Researcher: The binder, an 83-residue minibinder, covers a patch of strands, loops and flanking helices on a bacterial AMMECR1 domain-containing protein.

The target is: MARQAVEHYVRYKASLPLPSDTPKELLTGKAATFVSLHRKGRLRGCIGTLEPWQENVAEEIIQNAVSACSRDPRFSPVRTDELQDLEISVDVLSAPEKIGSPGELQVKKYGVIVTSGHKRGVLLPDLHGVETVEEQVSIAMQKAGIRPGDTMQLQRFKVTRHV

The starting design is: SRELKYRMESFIATADEVEFESDAEFEAMYERLAPYMTDAERARFRELLDEYLRLWRAYGGKLPNAGARLGHMFQRFLDYLNQ

Computed backbone of the complex, before any changes:
Amino acid sequence: MARQAVEHYVRYKASLPLPSDTPKELLTGKAATFVSLHRKGRLRGCIGTLEPWQENVAEEIIQNAVSACSRDPRFSPVRTDELQDLEISVDVLSAPEKIGSPGELQVKKYGVIVTSGHKRGVLLPDLHGVETVEEQVSIAMQKAGIRPGDTMQLQRFKVTRHV
Amino acid sequence: SRELKYRMESFIATADEVEFESDAEFEAMYERLAPYMTDAERARFRELLDEYLRLWRAYGGKLPNAGARLGHMFQRFLDYLNQ
């Protein structure tokens, strides 16, 4: 579905209409997703959220695919001549759950959310160059502006990647 | 706007995967975002980006924890949008 949405938008500059043969399971549930584009081993675009924004998973994937290929301002829009080199993946996120300690994290399996008051930081699992839970939590805290000694809550979530 | 918040959440989540190599790349990002912003939002984003760029330039483009610091800049802008 994500490849269809990317190719349709790049060729026609219009969002892929919801296919009539869309699996019912994608139409009945909500989930946060990320659509990641790589080309020749490098990130080419990546858009998603930690909470679902659309009515169902199918629409979430289509919207994020379009945004990743054309509306990620960190990159130029994907060109038609890049499509055959494009590597596309979809990450489907579980709902976050509260945890009592960093010992309930695994850097390759769980993403982390750190919260202190109104400050919130997030780091996805299995990131290049992030090898320990301590690094994962530290980076999430730094993004949120949470300092050592601040009272904070931890949450974890799983990511299921589809290529 | 809702669209702008959507994009900031994505950028915060993915800031560690993007490597900027020149000032021009940051300015291109600003120019792609600016049409979605009000004048007040542009002024705030510009202020935050210039603060980050002063630090980024001071380290010759090799800012320690550059991705986490960029993510924090996006978070500060998202906080502004939510007030």

Modeller: The structures and outcomes here are all computed predictions, with no binding measurements behind them. The binder's first helix runs across target Trp53, Ile47 and Phe34, its second meets the target loop at Pro73 and Arg74, and its fourth lies against target Gln142 and Lys143.

Researcher: Does changing binder glutamine 75 to alanine, in the fourth helix, give a stronger binder than the start?

Modeller: No, it is predicted to be equivalent. Gln75 only grazes target Arg120 and Lys143, and alanine still grazes Lys143, so there seems little to lose. Glutamine stays.

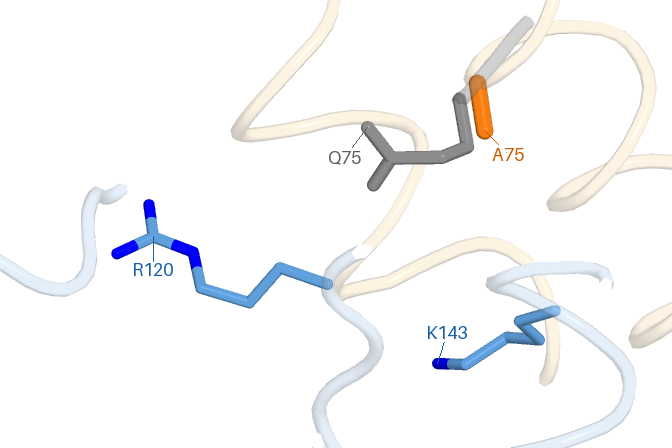
Glutamine 75 to alanine near target Arg120 and Lys143, with the old side chain gray, the new one orange and target residues blue. Throughout, dashed lines are the polar contacts of just the one model drawn; a bond that most other predictions lack is treated as absent in the text.

Researcher: Compare histidine 72 to tryptophan, in the same helix, with the start. Which binds more tightly?

Modeller: Neither, by prediction. Histidine rests against target Lys143, and the larger ring also reaches Ala144 and Gly145. The added contact brings no evident benefit, so histidine remains.

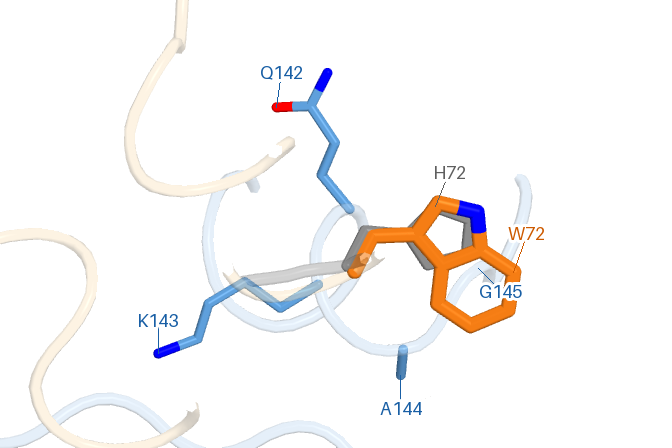
Histidine 72 to tryptophan, with target Lys143, Ala144 and Gly145.

Researcher: Does arginine 7 to leucine, in the first helix, leave affinity unchanged?

Modeller: No, predicted affinity actually increases. Arg7 puts a positive charge beside target Arg71, whereas neutral leucine just brushes target Ile47, Arg71 and Pro73. Binder Glu3 gains a salt bridge to Arg71, and binder Tyr6 a hydrogen bond to target Ser67. Relief of repulsion probably explains the gain, and Leu7 is carried forward.

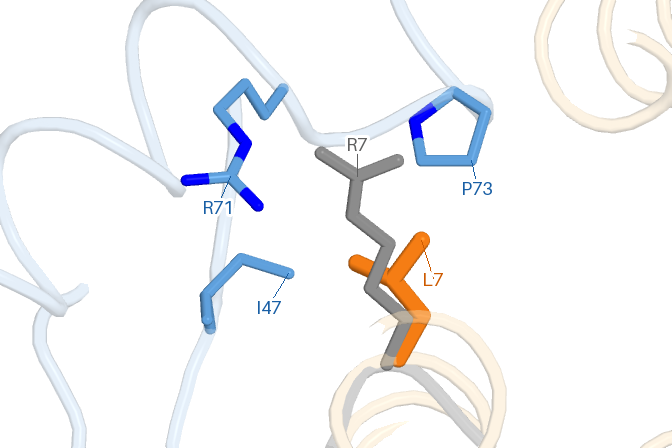
Arginine 7 to leucine, with target Ile47, Arg71 and Pro73.

Researcher: Next door, is the tyrosine 6 to arginine variant stronger than the best design so far?

Modeller: No, its modelled binding is equivalent. Arginine gives up contact with target Ile47 but still lies against Thr49 and Trp53 and hydrogen bonds to Asn64 and Ser67. Binder Leu7 settles against target Pro73 while Glu3 loses its salt bridge. These shifts may balance out, and tyrosine stays.

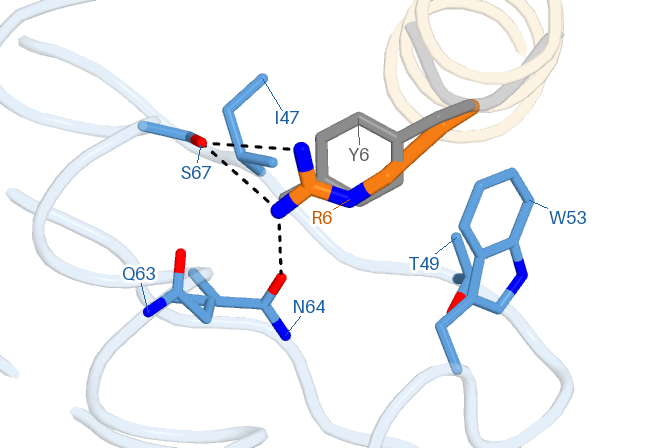
Tyrosine 6 to arginine, with target Ile47, Thr49, Trp53, Asn64 and Ser67.

Researcher: Which binds more tightly, aspartate 16 to glutamate in the first helix, or the best design so far?

Modeller: The variant, in the predictions. Both acids form a salt bridge with target Lys143, but glutamate also nestles against Leu123, Ile139 and Lys143 itself. Its extra methylene probably lets it combine charge pairing with nonpolar contact. Binder Leu7 also meets target Pro73, and Glu16 is kept.

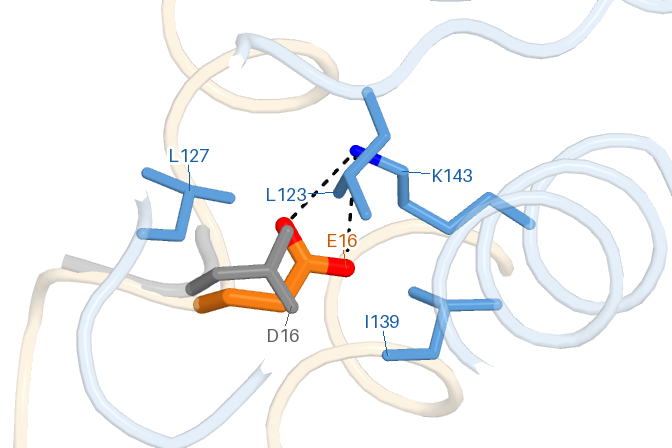
Aspartate 16 to glutamate, with target Leu123, Ile139 and Lys143.

Researcher: Does binder glycine 71 to aspartate, in the fourth helix, leave affinity intact?

Modeller: No, predicted affinity drops. Glycine hardly reaches target Lys143, while aspartate forms a salt bridge with it. However, binder Glu16 loses its close fit against target Leu123, Ile139 and Lys143, suggesting that the two acids compete for one lysine. Glycine stays.

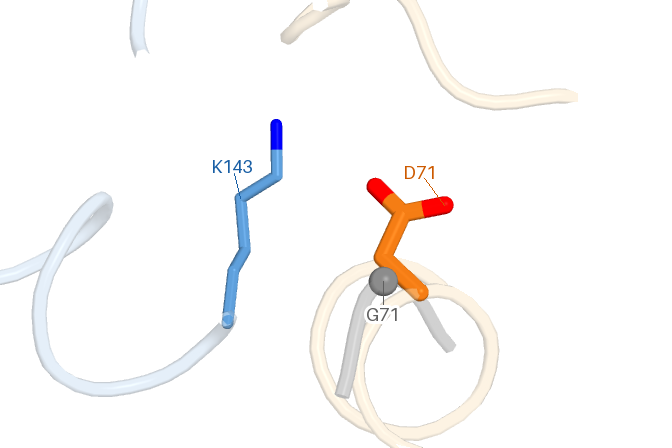
Glycine 71 to aspartate, with target Lys143.

Researcher: Does methionine 29 to aspartate, in the second helix, make a stronger binder?

Modeller: No, it is predicted to be weaker. Methionine covers target Pro73 and Arg74, but aspartate reaches only Arg74. Binder Val18, Phe20 and Arg32 also lose contact with target Phe75, Arg74 and Ser76, respectively. A short, charged side chain seems to support this loop poorly, so methionine remains.

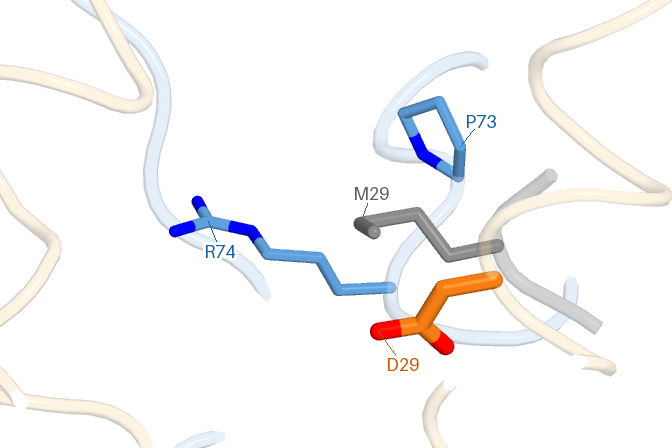
Methionine 29 to aspartate, with target Pro73 and Arg74.

Researcher: Compare phenylalanine 20 to aspartate, in the loop after the first helix, with the best design so far. Which holds tighter?

Modeller: The existing design is predicted to. Phe20 lies against target Arg74, while aspartate makes no lasting target contact despite its complementary charge. The ring's reach and broad face probably matter more here, and it is retained.

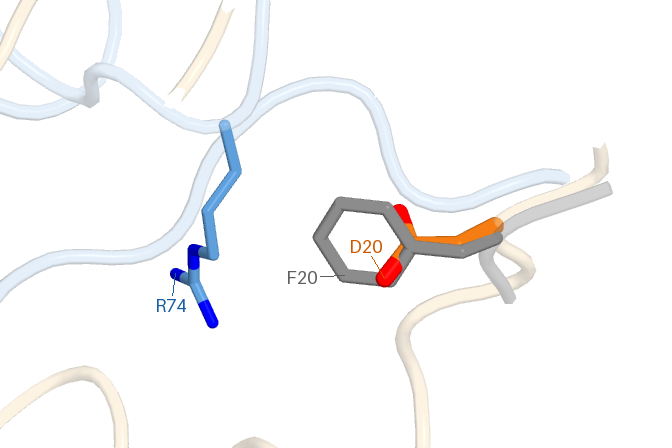
Phenylalanine 20 to aspartate, with target Arg74.

Researcher: Is affinity preserved with threonine 14 to valine, in the first helix?

Modeller: No, computed affinity falls. Threonine touches target Phe34 and Cys46 and hydrogen bonds to Arg74. Valine, similar in size but lacking the hydroxyl, touches Cys46 and Leu124 and loses that bond, a likely cause of the drop. Binder Leu7 and Val18 also slip from target Pro73 and Phe75. Threonine stays.

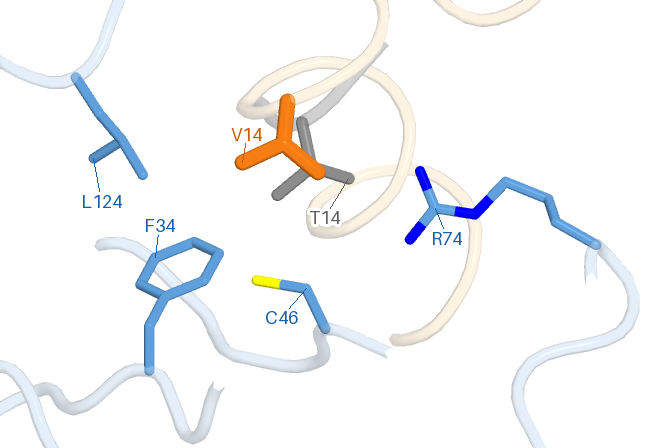
Threonine 14 to valine, with target Phe34, Cys46, Arg74 and Leu124.

Researcher: Is the phenylalanine 11 to leucine variant, also in the first helix, a stronger binder?

Modeller: Yes, far stronger by prediction. Both side chains sit against target Pro73 and Arg74, so their own contacts do not explain it. Nearby, binder Thr14 gains a backbone hydrogen bond to target Arg74, binder Arg32 meets target Phe75, and Leu7 shifts from Pro73 to Arg71, though Met29 loses Arg74. The smaller leucine may let the helix seat better, and it is carried forward.

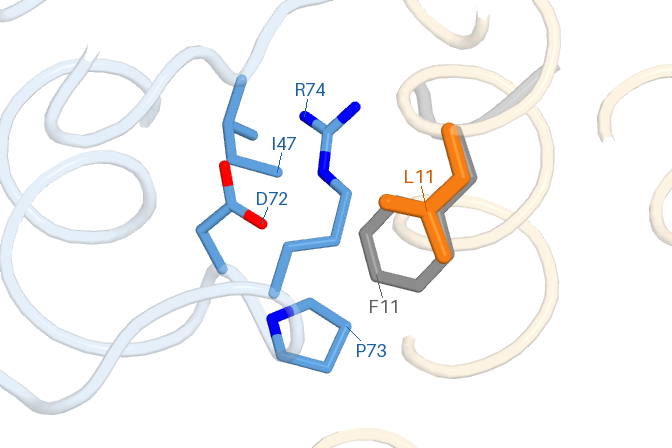
Phenylalanine 11 to leucine, with target Ile47, Pro73 and Arg74.

Researcher: Which binds more tightly, glutamate 16 to phenylalanine or the best design so far?

Modeller: The predictions favor the existing design. Phenylalanine touches target Val130 and Ile139 but gives up Leu123 and the salt bridge to Lys143. Nonpolar contact alone apparently cannot replace the charge pair, so glutamate stays.

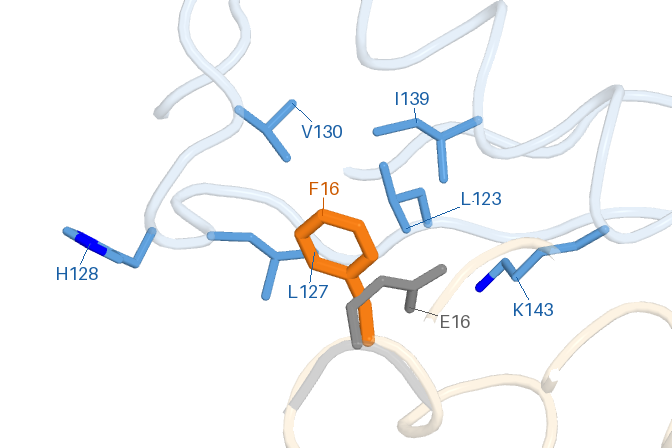
Glutamate 16 to phenylalanine, with target Leu123, Val130, Ile139 and Lys143.

Researcher: Does tyrosine 6 to phenylalanine leave affinity intact?

Modeller: Yes, predicted affinity is intact. The ring still covers target Ile47, Thr49 and Trp53, while the hydrogen bonds to Asn64 and Ser67 vanish with the hydroxyl. They may do little more than replace bonds to water. Without a gain, tyrosine remains.

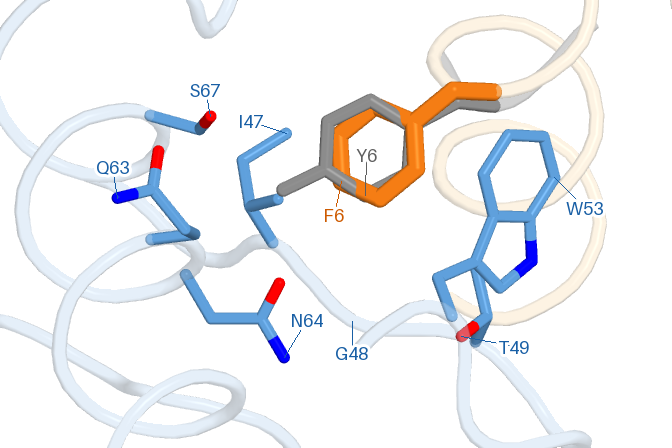
Tyrosine 6 to phenylalanine, with target Ile47, Thr49, Trp53, Asn64 and Ser67.

Researcher: Does glutamate 3 to methionine, early in the first helix, strengthen binding?

Modeller: Yes, modelled binding is stronger. A salt bridge to target Arg71 gives way to methionine lying against that residue. Charge pairs pay a price for shedding water, so nonpolar contact may be worth more here. Met3 is kept.

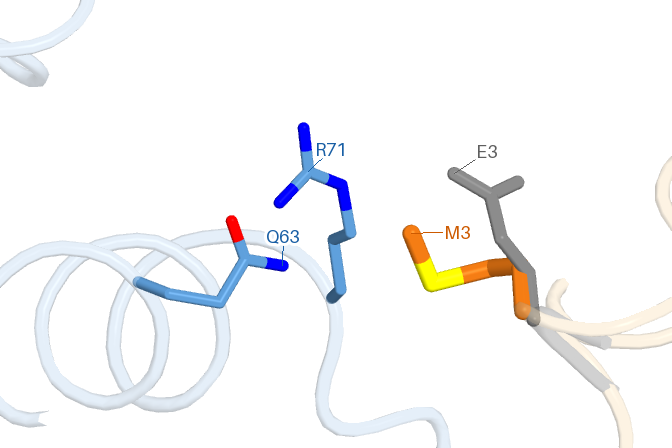
Glutamate 3 to methionine, with target Gln63 and Arg71.

Researcher: Compare leucine 7 to phenylalanine with the best design so far. Which is tighter?

Modeller: The design with leucine, as computed. Either residue touches target Arg71, but with phenylalanine, binder Met3 loses Arg71 and binder Arg32 loses target Ser76. The ring may crowd its neighbours, so leucine stays.

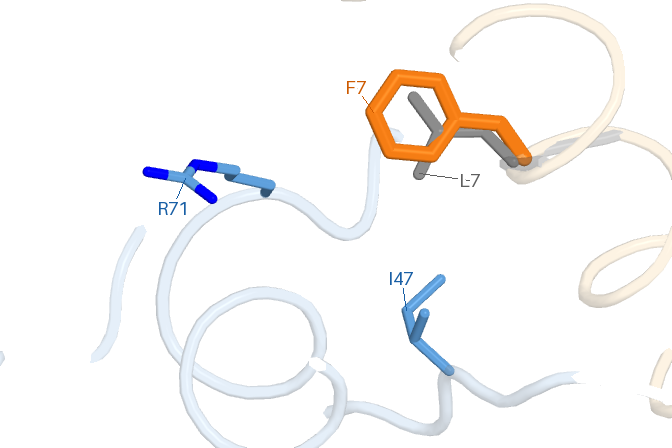
Leucine 7 to phenylalanine, with target Ile47 and Arg71.

Researcher: Does valine 18 to glutamate, in the loop after the first helix, preserve affinity?

Modeller: No, affinity is expected to drop. Valine touches target Arg74 and Phe75, while glutamate keeps only Arg74, without a salt bridge. Binder Thr14 gains contact with target Cys46 but loses its backbone hydrogen bond to Arg74. A compact nonpolar residue seems better suited, and valine remains.

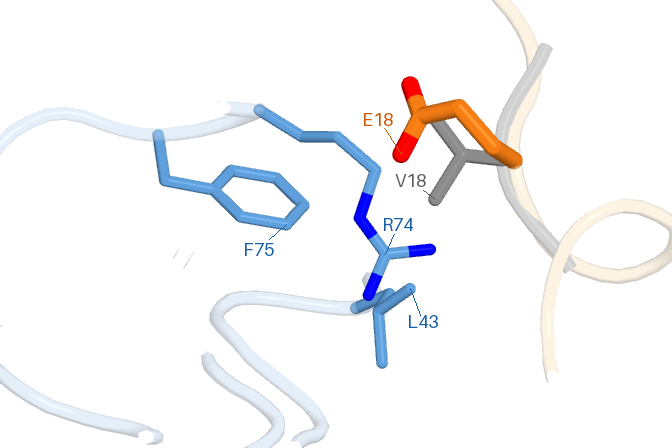
Valine 18 to glutamate, with target Leu43, Arg74 and Phe75.

Researcher: Is the alanine 68 to serine variant, in the fourth helix, stronger?

Modeller: No, it is predicted to be equivalent. Alanine rests against target Gln142, and serine only skims Ile139, Gln142 and Lys143. That contact appears to matter little, and alanine stays.

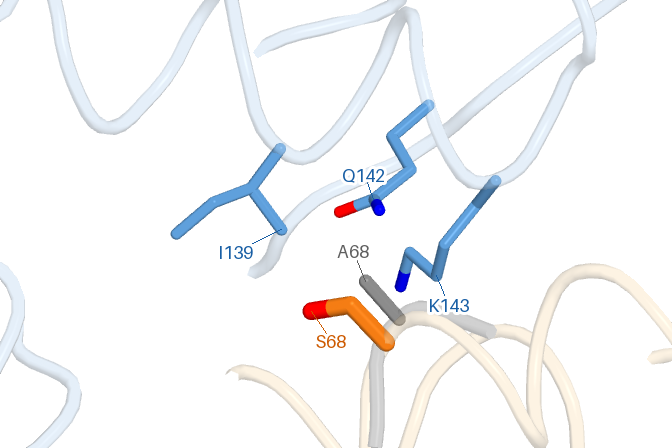
Alanine 68 to serine, with target Ile139, Gln142 and Lys143.

Researcher: Which binds more tightly, leucine 11 to tyrosine or the best design so far?

Modeller: The existing design, by a large predicted margin. Tyrosine keeps target Pro73, adds Ile47 and hydrogen bonds to the backbone of Arg71, but loses Arg74, and binder Leu7 comes away from Arg71. As with phenylalanine here, an aromatic ring seems too bulky. Leucine stays.

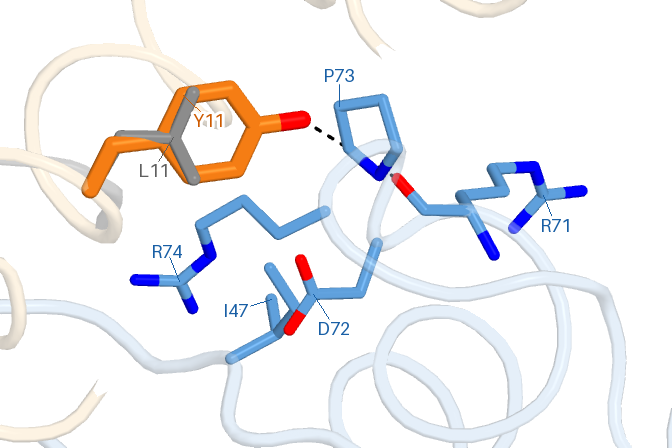
Leucine 11 to tyrosine, with target Ile47, Arg71, Pro73 and Arg74.

Researcher: Which design is best overall?

Modeller: The one combining glutamate 3 to methionine, arginine 7 to leucine, phenylalanine 11 to leucine and aspartate 16 to glutamate. It is predicted to bind far better than the start, with a confidently modelled interface.

Its sequence is: SRMLKYLMESLIATAEEVEFESDAEFEAMYERLAPYMTDAERARFRELLDEYLRLWRAYGGKLPNAGARLGHMFQRFLDYLNQ

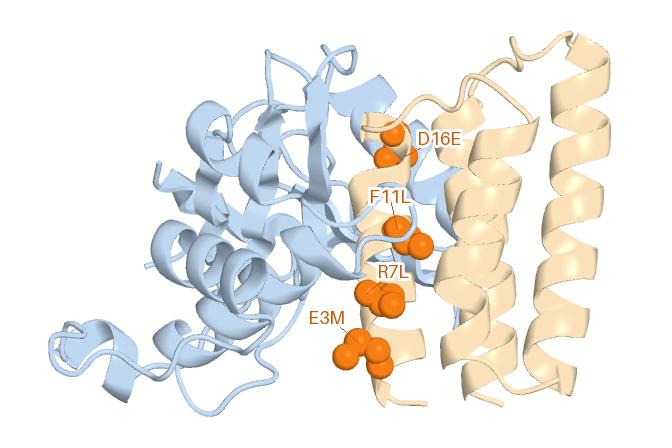
The final complex, with the target pale blue, the binder pale orange and side chains that differ from the start as orange spheres.

Researcher: What does this target want from a binder?

Modeller: The predictions favor nonpolar side chains fitted around the target stretch from Arg71 to Phe75. On the binder, that means methionine at 3 and leucine at 7 and especially 11, supported by Val18, Phe20 and Met29. They also favor two polar anchors: Thr14, hydrogen bonded to target Arg74, and Glu16, long enough to pair with target Lys143 while touching Leu123 and Ile139. Binder positions 6, 68, 72 and 75 tolerate the mutations tried, without gaining from them.

The predictions argue against a positive charge at binder position 7, aromatic rings at 7, 11 or 16, and losing the hydroxyl at 14. They also disfavor acids at 18, 20, 29 and 71, so a nearby positive charge on the target is not reason enough to add a negative one.